Our target is a bacterial SnoaL-like domain-containing protein, with this sequence: MSLEEKIVSAVHTYLASFERKDLDAIIDLYADDCWIEDPVGSDRKVGKPALREFYQIAMDAGAKGTLESEIRVAGNEAAFAFCIEIETKKGPMTINPIDVMTFNEEGKITSMRAFFGPRNQRMV

The starting design is a nanobody: QVQLQESGGGLVQAGGSLRLSCAKSGRSTIIQVMGWFRQAPGKEREFVAAIYSGRGDTNYADSVKGRFTILRDKGMNTAYLQMNSLEPEDTAVYYCAASRLYIRDYDLFEFWGQGTQVTVSS

The two are predicted to dock like this:
Amino acid sequence: MSLEEKIVSAVHTYLASFERKDLDAIIDLYADDCWIEDPVGSDRKVGKPALREFYQIAMDAGAKGTLESEIRVAGNEAAFAFCIEIETKKGPMTINPIDVMTFNEEGKITSMRAFFGPRNQRMV
Amino acid sequence: QVQLQESGGGLVQAGGSLRLSCAKSGRSTIIQVMGWFRQAPGKEREFVAAIYSGRGDTNYADSVKGRFTILRDKGMNTAYLQMNSLEPEDTAVYYCAASRLYIRDYDLFEFWGQGTQVTVSS
């Protein structure tokens, strides 16, 4: 598979893994030397142990991810819009981020930044 | 389980100041936002202030803007509420709250303290 094909496959696996609650699948998409900002401006989570805690919280909230745009790939980077729906005590809430990811030559994610603010978070 | 404990409440004259503290303990977990609410007798609990992790964005209820300041430590283990120019209508039980989710609907806070009484006399 080309690097582009690996990147597209990784994004589809990332989004599909939330509903399946497949924490190992998400963590296995990342390089050992990785970090995320979710959202941009929050504390950076560095390395797989921190990411595991972060994604476990999302899965415990019943996160379900749905792609909302084509996946844009340029070199070793990708950007895509998607919807994440979570369960809250007041019912479902949606978040509509754009994720920007960087990848290494093996197609593993080295960084992720999730762009969303108050206008991108709504109760259903 | 995450536990929140408020301190620093008490009786103060109108025009005075108080500083509330909220300490997080128990299970270690990611906290994305901490906030303060208050409830006066016979009224609904209302939002006062929130502070986010990372760059430390804040938000305030209109009734306290310019008088109250929310602060936190870098690790999101402690939040503070500096209350200046206190008025009798600020009299309430003040509650600390926190969430692991980066929420902007303040009705969605996950963890709550037991509250500390603030009484502002004329």
């Amino acid at each position: 598979m080309s690097l582009e094909e690996k990147i597209v496959s990784a994004v589809h696996t990332y989004l599909a893994s939330f509903e399946r609650k497949d924490l190992d699948a998400i963590i296995d998409l990342y390089a050992d030397d990785c970090w995320i900002e979710d959202p941009v401006g929050s504390d950076r989570k560095v390395g797989k142990p921190a990411l595991r805690e972060f994604y476990q919280i999302a899965m415990d909230a019943g996160a379900k991810g749905t792609l909302e745009s084509e996946i844009r790939v340029a070199g070793n980077e990708a950007a895509f819009a998607f919807c994440i729906e979570i369960e809250t005590k007041k019912g479902p809430m949606t978040i509509n981020p754009i994720d920007v990811m960087t990848f290494n030559e093996e197609g593993k994610i080295t960084s992720m930044r999730a762009f969303f603010g108050p206008r991108n978070q709504r109760m259903v | 389980q995450v536990q929140l404990q408020e301190s620093g409440g008490g009786l103060v004259q109108a025009g005075g100041s108080l500083r509330l503290s909220c300490a997080k303990s128990g299970r270690s977990t990611i906290i994305q936002v901490m906030g303060w609410f208050r409830q006066a007798p016979g009224k609904e609990r209302e939002f006062v202030a929130a502070i986010y992790s990372g760059r430390g964005d804040t938000n305030y209820a209109d009734s306290v803007k310019g008088r109250f300041t929310i602060l936190r430590d870098k690790g999101m283990n402690t939040a503070y509420l500096q209350m200046n120019s206190l008025e009798p209508e600020d009299t309430a039980v003040y509650y600390c709250a926190a969430s692991r989710l980066y929420i902007r609907d303040y009705d969605l806070f996950e963890f709550w303290g037991q509250g500390t009484q603030v009484t502002v006399s004329s």

Every structure and binding effect here is computed, and none has been measured. Residues are numbered sequentially along each chain, without an antibody numbering scheme.

All three of the nanobody's binding loops reach the target. CDR1 lies against a helix, where I30 meets target E53, F54 and I57. CDR2 follows the target loop from G41 to D43. CDR3 makes backbone hydrogen bonds to target Q121 and K89, while its D105 and D107 form salt bridges with target K90.

Each trial mutates the binder and is compared with the reference, the best design so far. We begin with the starting design in that role.

## Trial 1

Combining S53→L in CDR2 with L108→R in CDR3 gives a much poorer predicted binder. S53 rests against target D43, whereas leucine finds no stable contact. Position 108 leaves target T88 and K90 for A61 and a hydrogen bond to the E87 backbone. The whole nanobody shifts, and we cannot separate the two mutations' effects.

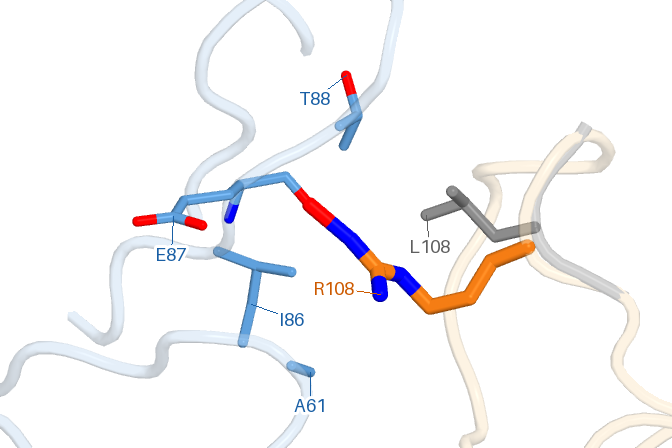
L108→R near target A61, I86, E87 and T88, with the old binder laid onto the new pose, the old side chain gray, the new one orange and target residues blue. These views use one predicted model apiece and draw its polar contacts as dashes; only those that persist from model to model count as bonds in the text.

## Trial 2

I30→P, in CDR1, is predicted to be harmful. Isoleucine packs against target E53, F54 and I57 and hydrogen-bonds to E53 through its backbone. Proline keeps only the packing on E53, and the binder's neighbouring T29 loses its hydrogen bond too. Proline's compact ring and missing backbone NH probably both count against it.

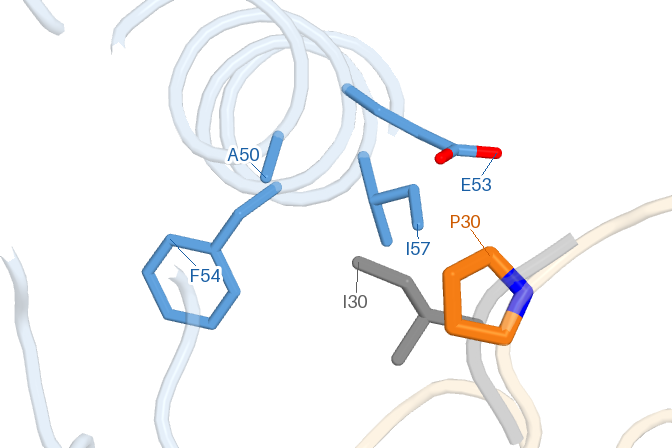
I30→P beside target A50, E53, F54 and I57.

## Trial 3

With S53→A in CDR2, the design is inferior by the score. Serine sits against target D43, but alanine only grazes that loop, and the binder's R104 loses its backbone bond to target Q121. The hydroxyl seems to matter beside this acidic residue.

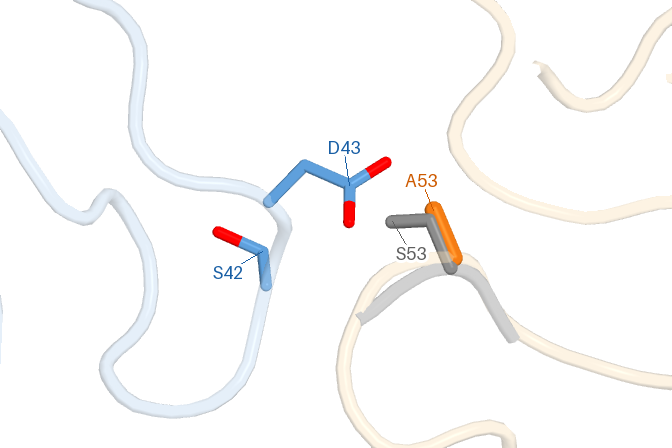
S53→A beside target S42 and D43.

## Trial 4

S28→N in CDR1 and G54→L in CDR2 are together predicted to be harmful. Position 28 hardly reaches target E53 either way. Position 54 trades a backbone hydrogen bond to target D43 for packing on G41. New salt bridges form to target D43 and D60, but CDR1 loses its hydrogen bonds to E53. Leucine may fit poorly where glycine was, though it is not tested alone.

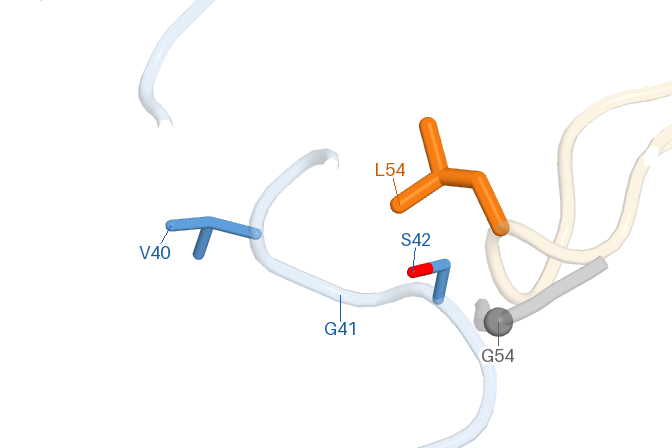
G54→L near target V40, G41 and S42, with the old binder laid onto the new pose.

## Trial 5

S53→T, in CDR2, is predicted to be harmless, with no clear gain. Where serine rests on target D43, threonine hydrogen-bonds to it and packs on S42. This fits a preference for a small hydroxyl-bearing side chain. The reference keeps serine.

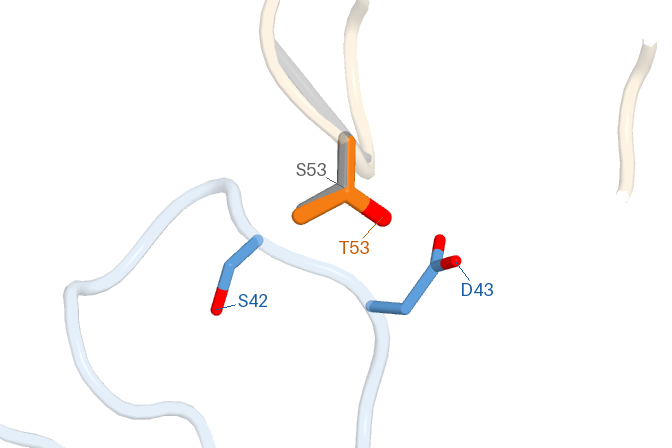
S53→T beside target S42 and D43.

## Trial 6

S28→R, in CDR1, leaves the score about level. Both side chains barely reach target E53, so the added positive charge finds no salt bridge. The mutation is not kept.

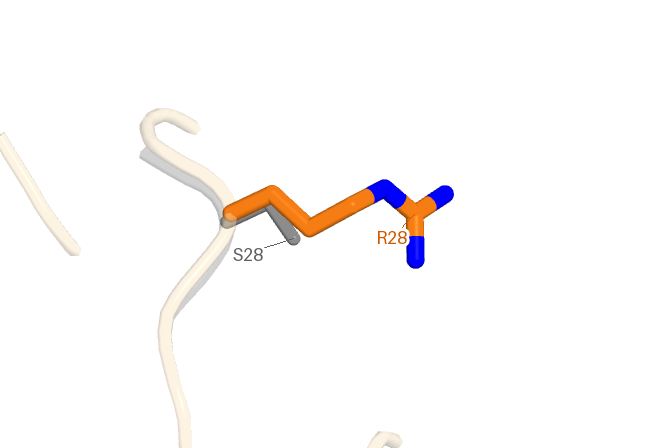
S28→R, with no target residue close enough to be drawn.

## Trial 7

Y102→K, in CDR3, makes a far poorer predicted binder. Tyrosine packs against target P39 and S42, with its backbone bonded to Q121. With lysine, the nanobody cannot be placed reliably, so we have no new contacts to read. A flexible, charged chain is probably a poor substitute for a flat ring against proline.

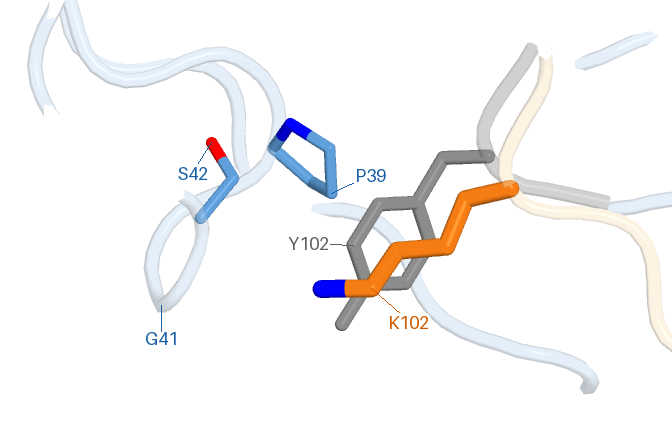
Y102→K with target P39, G41 and S42.

## Trial 8

S53→Y, in CDR2, is predicted to be very harmful. In place of serine's snug contact with target D43, we get no trustworthy binding arrangement. Tyrosine has a hydroxyl too, but carries it on a large ring, so size appears to matter as well.

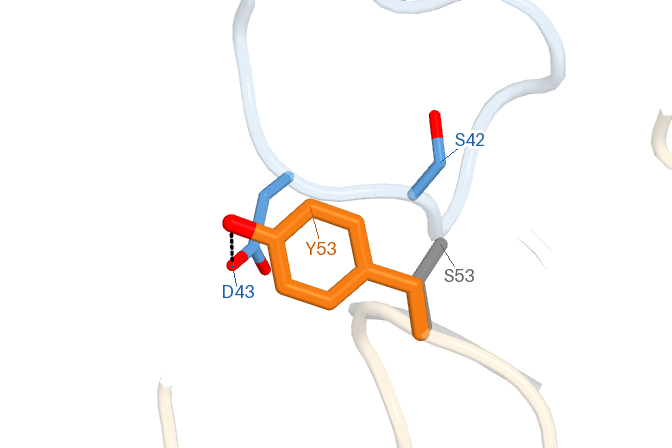
S53→Y with target S42 and D43.

## Trial 9

R104→G, in CDR3, is superior by the score and becomes the reference. Arginine's packing on target P118 goes, while the backbone hydrogen bond to Q121 survives. Nearby, the binder's Y102 exchanges contact with target S42 for F116. Removing arginine may let the loop settle better, although the contacts do not fully explain the gain.

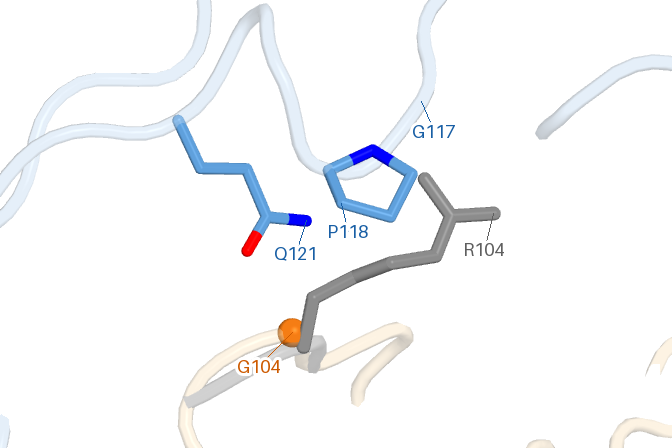
R104→G beside target G117, P118 and Q121.

## Trial 10

The CDR3 pair L101→K and I103→L yields a poorer predicted binder, and we keep the reference. Both positions only skim the target before and after, although the binder's F109 loses its backbone bond to target K89. A charge near the nonpolar target residues I57 and I86 may be unwelcome, but either mutation could be responsible.

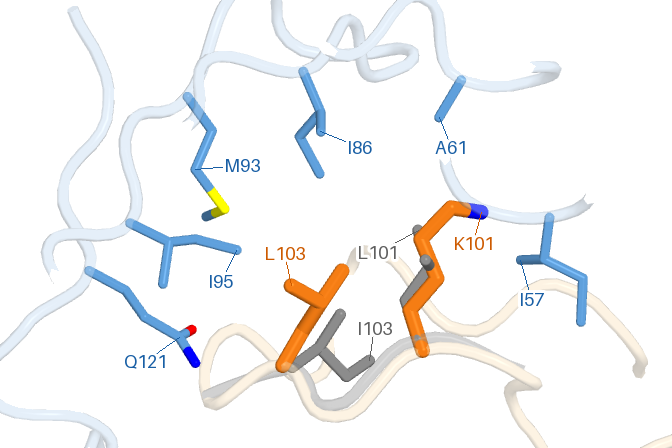
L101→K and I103→L near target I57, A61, I86, M93, I95 and Q121.

## Trial 11

With R55→D in CDR2 and L108→A in CDR3, the design is far inferior by the score. Aspartate keeps arginine's contacts with target G41 but loses the hydrogen bond to the V40 backbone. Alanine still touches target T88 but, unlike leucine, misses K90. The nanobody shifts, and CDR1 loses its hydrogen bonds to target E53. Both shortened side chains may contribute.

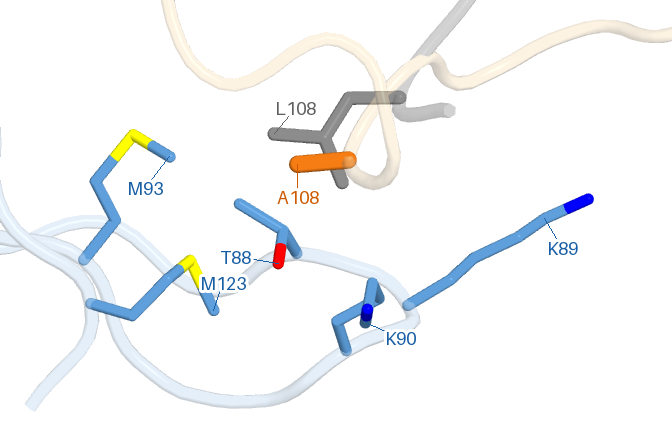
L108→A near target T88, K89, K90, M93 and M123.

## Trial 12

I30→V in CDR1 plus Y102→G in CDR3 is predicted to be severely harmful. In the reference, I30 packs on target K45, E53 and F54, and Y102 on target P39 and F116. With both trimmed, the prediction finds no dependable placement. Losing the ring is a plausible cause, given trial 7, though valine may add to it.

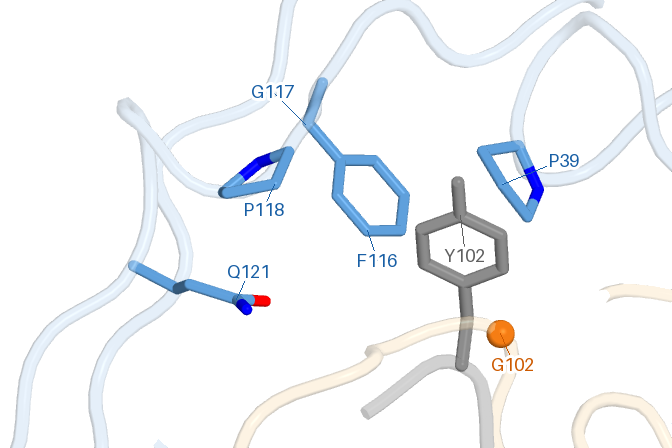
Y102→G with target P39, F116, G117, P118 and Q121.

## Trial 13

T29→G in CDR1 with L101→R in CDR3 produces a much poorer predicted binder. Glycine gives up threonine's hydrogen bond to target E53, and the binder's I30 loses its backbone bond there too. Arginine, like leucine, only brushes target I57 and I86. A loosened CDR1 could explain this, as could a second attempt at positive charge near that nonpolar patch.

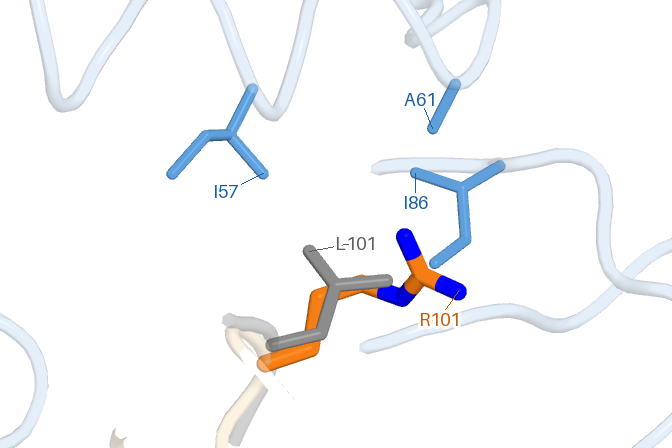
L101→R near target I57, A61 and I86.

## Trial 14

Q32→E in CDR1 and Y102→W in CDR3 are together predicted to be helpful, and both enter the reference. Position 32 exchanges a hydrogen bond to the target's D38 backbone for a salt bridge with K45. Tryptophan keeps tyrosine's contacts and spreads its larger ring across target G117, P118 and Q121. Both changes make chemical sense, but neither can claim the gain alone.

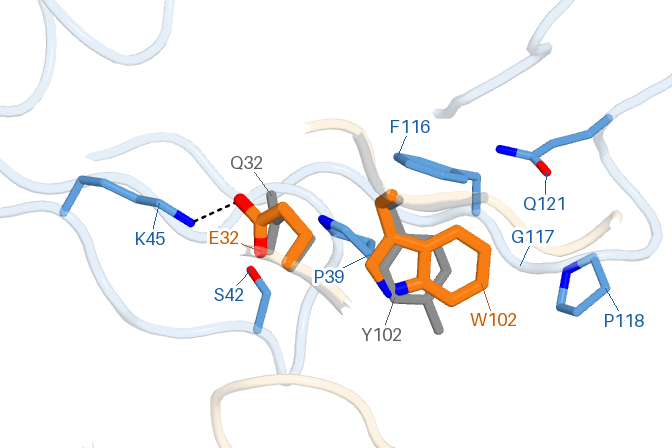
Y102→W and Q32→E with target P39, S42, K45, F116, G117, P118 and Q121.

## Trial 15

G104→Y, in CDR3, gives a better predicted binder, which becomes the reference. Glycine offers only its backbone bond to target Q121. Tyrosine retains that and packs against target F116, G117, P118 and Q121, while CDR2 gives up some contact with D43 and G41. Since glycine outperforms arginine here, bulk alone is an unlikely explanation; a flat, uncharged ring seems to suit this surface.

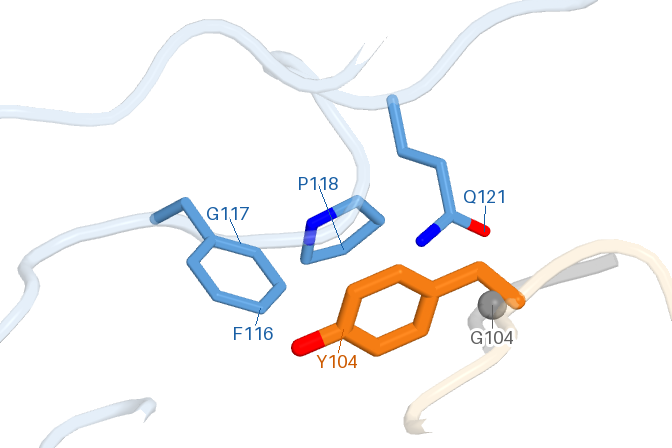
G104→Y against target F116, G117, P118 and Q121.

## Trial 16

Y104→L with F109→Y, both in CDR3, is inferior by the score. Leucine holds on to target P118 and Q121 but loses tyrosine's contact with F116 and G117. Position 109 loses its backbone bond to target K89 and has no lasting contact left. Either loss could matter, and both mutations are dropped.

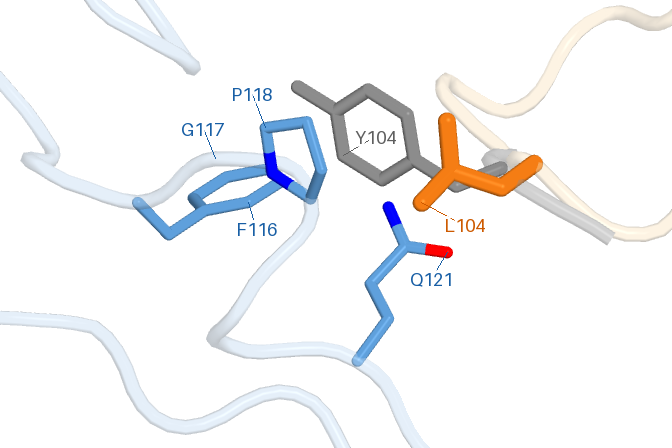
Y104→L beside target F116, G117, P118 and Q121.

## Trial 17

S28→Y, in CDR1, is predicted to be neutral, so serine stays. Tyrosine packs on target E53, which serine hardly reaches, but the binder's I30 loses its backbone bond to E53 and its contact with K45. The gain and losses may cancel.

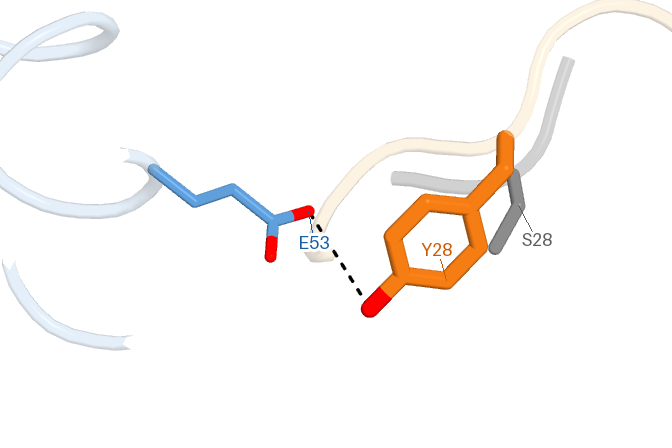
S28→Y beside target E53.

## Trial 18

R100→A, in CDR3, makes neither a better nor a poorer predicted binder. Alanine packs on target I57 just as arginine does, suggesting that the long, charged end adds little. The reference keeps arginine.

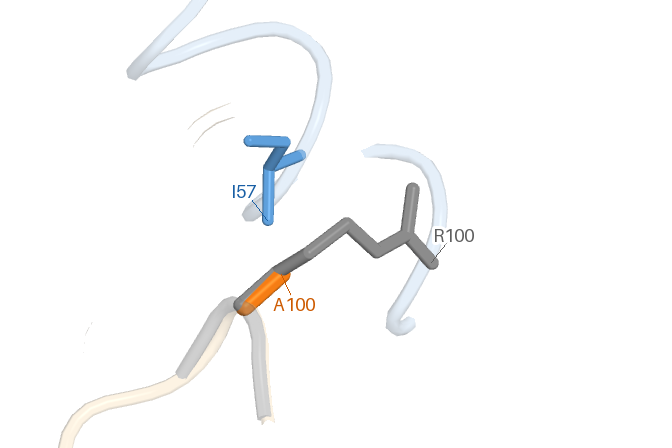
R100→A beside target I57.

## What the predictions favor

The best design comes from trial 15 and carries Q32→E, Y102→W and R104→Y, the last reached by way of glycine. It is a far better predicted binder than the start, and its interface is modelled with confidence.

Its sequence is: QVQLQESGGGLVQAGGSLRLSCAKSGRSTIIEVMGWFRQAPGKEREFVAAIYSGRGDTNYADSVKGRFTILRDKGMNTAYLQMNSLEPEDTAVYYCAASRLWIYDYDLFEFWGQGTQVTVSS

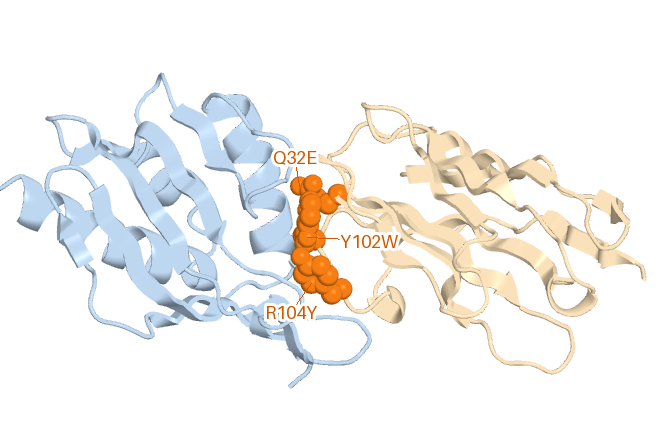
The whole final complex, with the target pale blue, the binder pale orange and side chains that differ from the start as orange spheres.

The predictions favor aromatic rings at binder positions 102 and 104, covering target P39 and F116 through P118, with backbone bonds to Q121. They favor isoleucine at 30 against the target helix, and a small hydroxyl-bearing residue at 53. In the best design, acidic residues at 32, 105 and 107 pair with target K45 and K90, though none is tested alone. G54 and R55 hold the target's V40 to D43 loop, while L108 and F109 hold the stretch from T88 to K90. Binder positions 28 and 100 tolerate the single changes tried.

The predictions argue against proline at 30, alanine or bulk at 53, and losing the ring at 102. Less certainly, because these mutations come in pairs, they discourage positive charge at 101 and replacing T29, G54, R55, L108 or F109.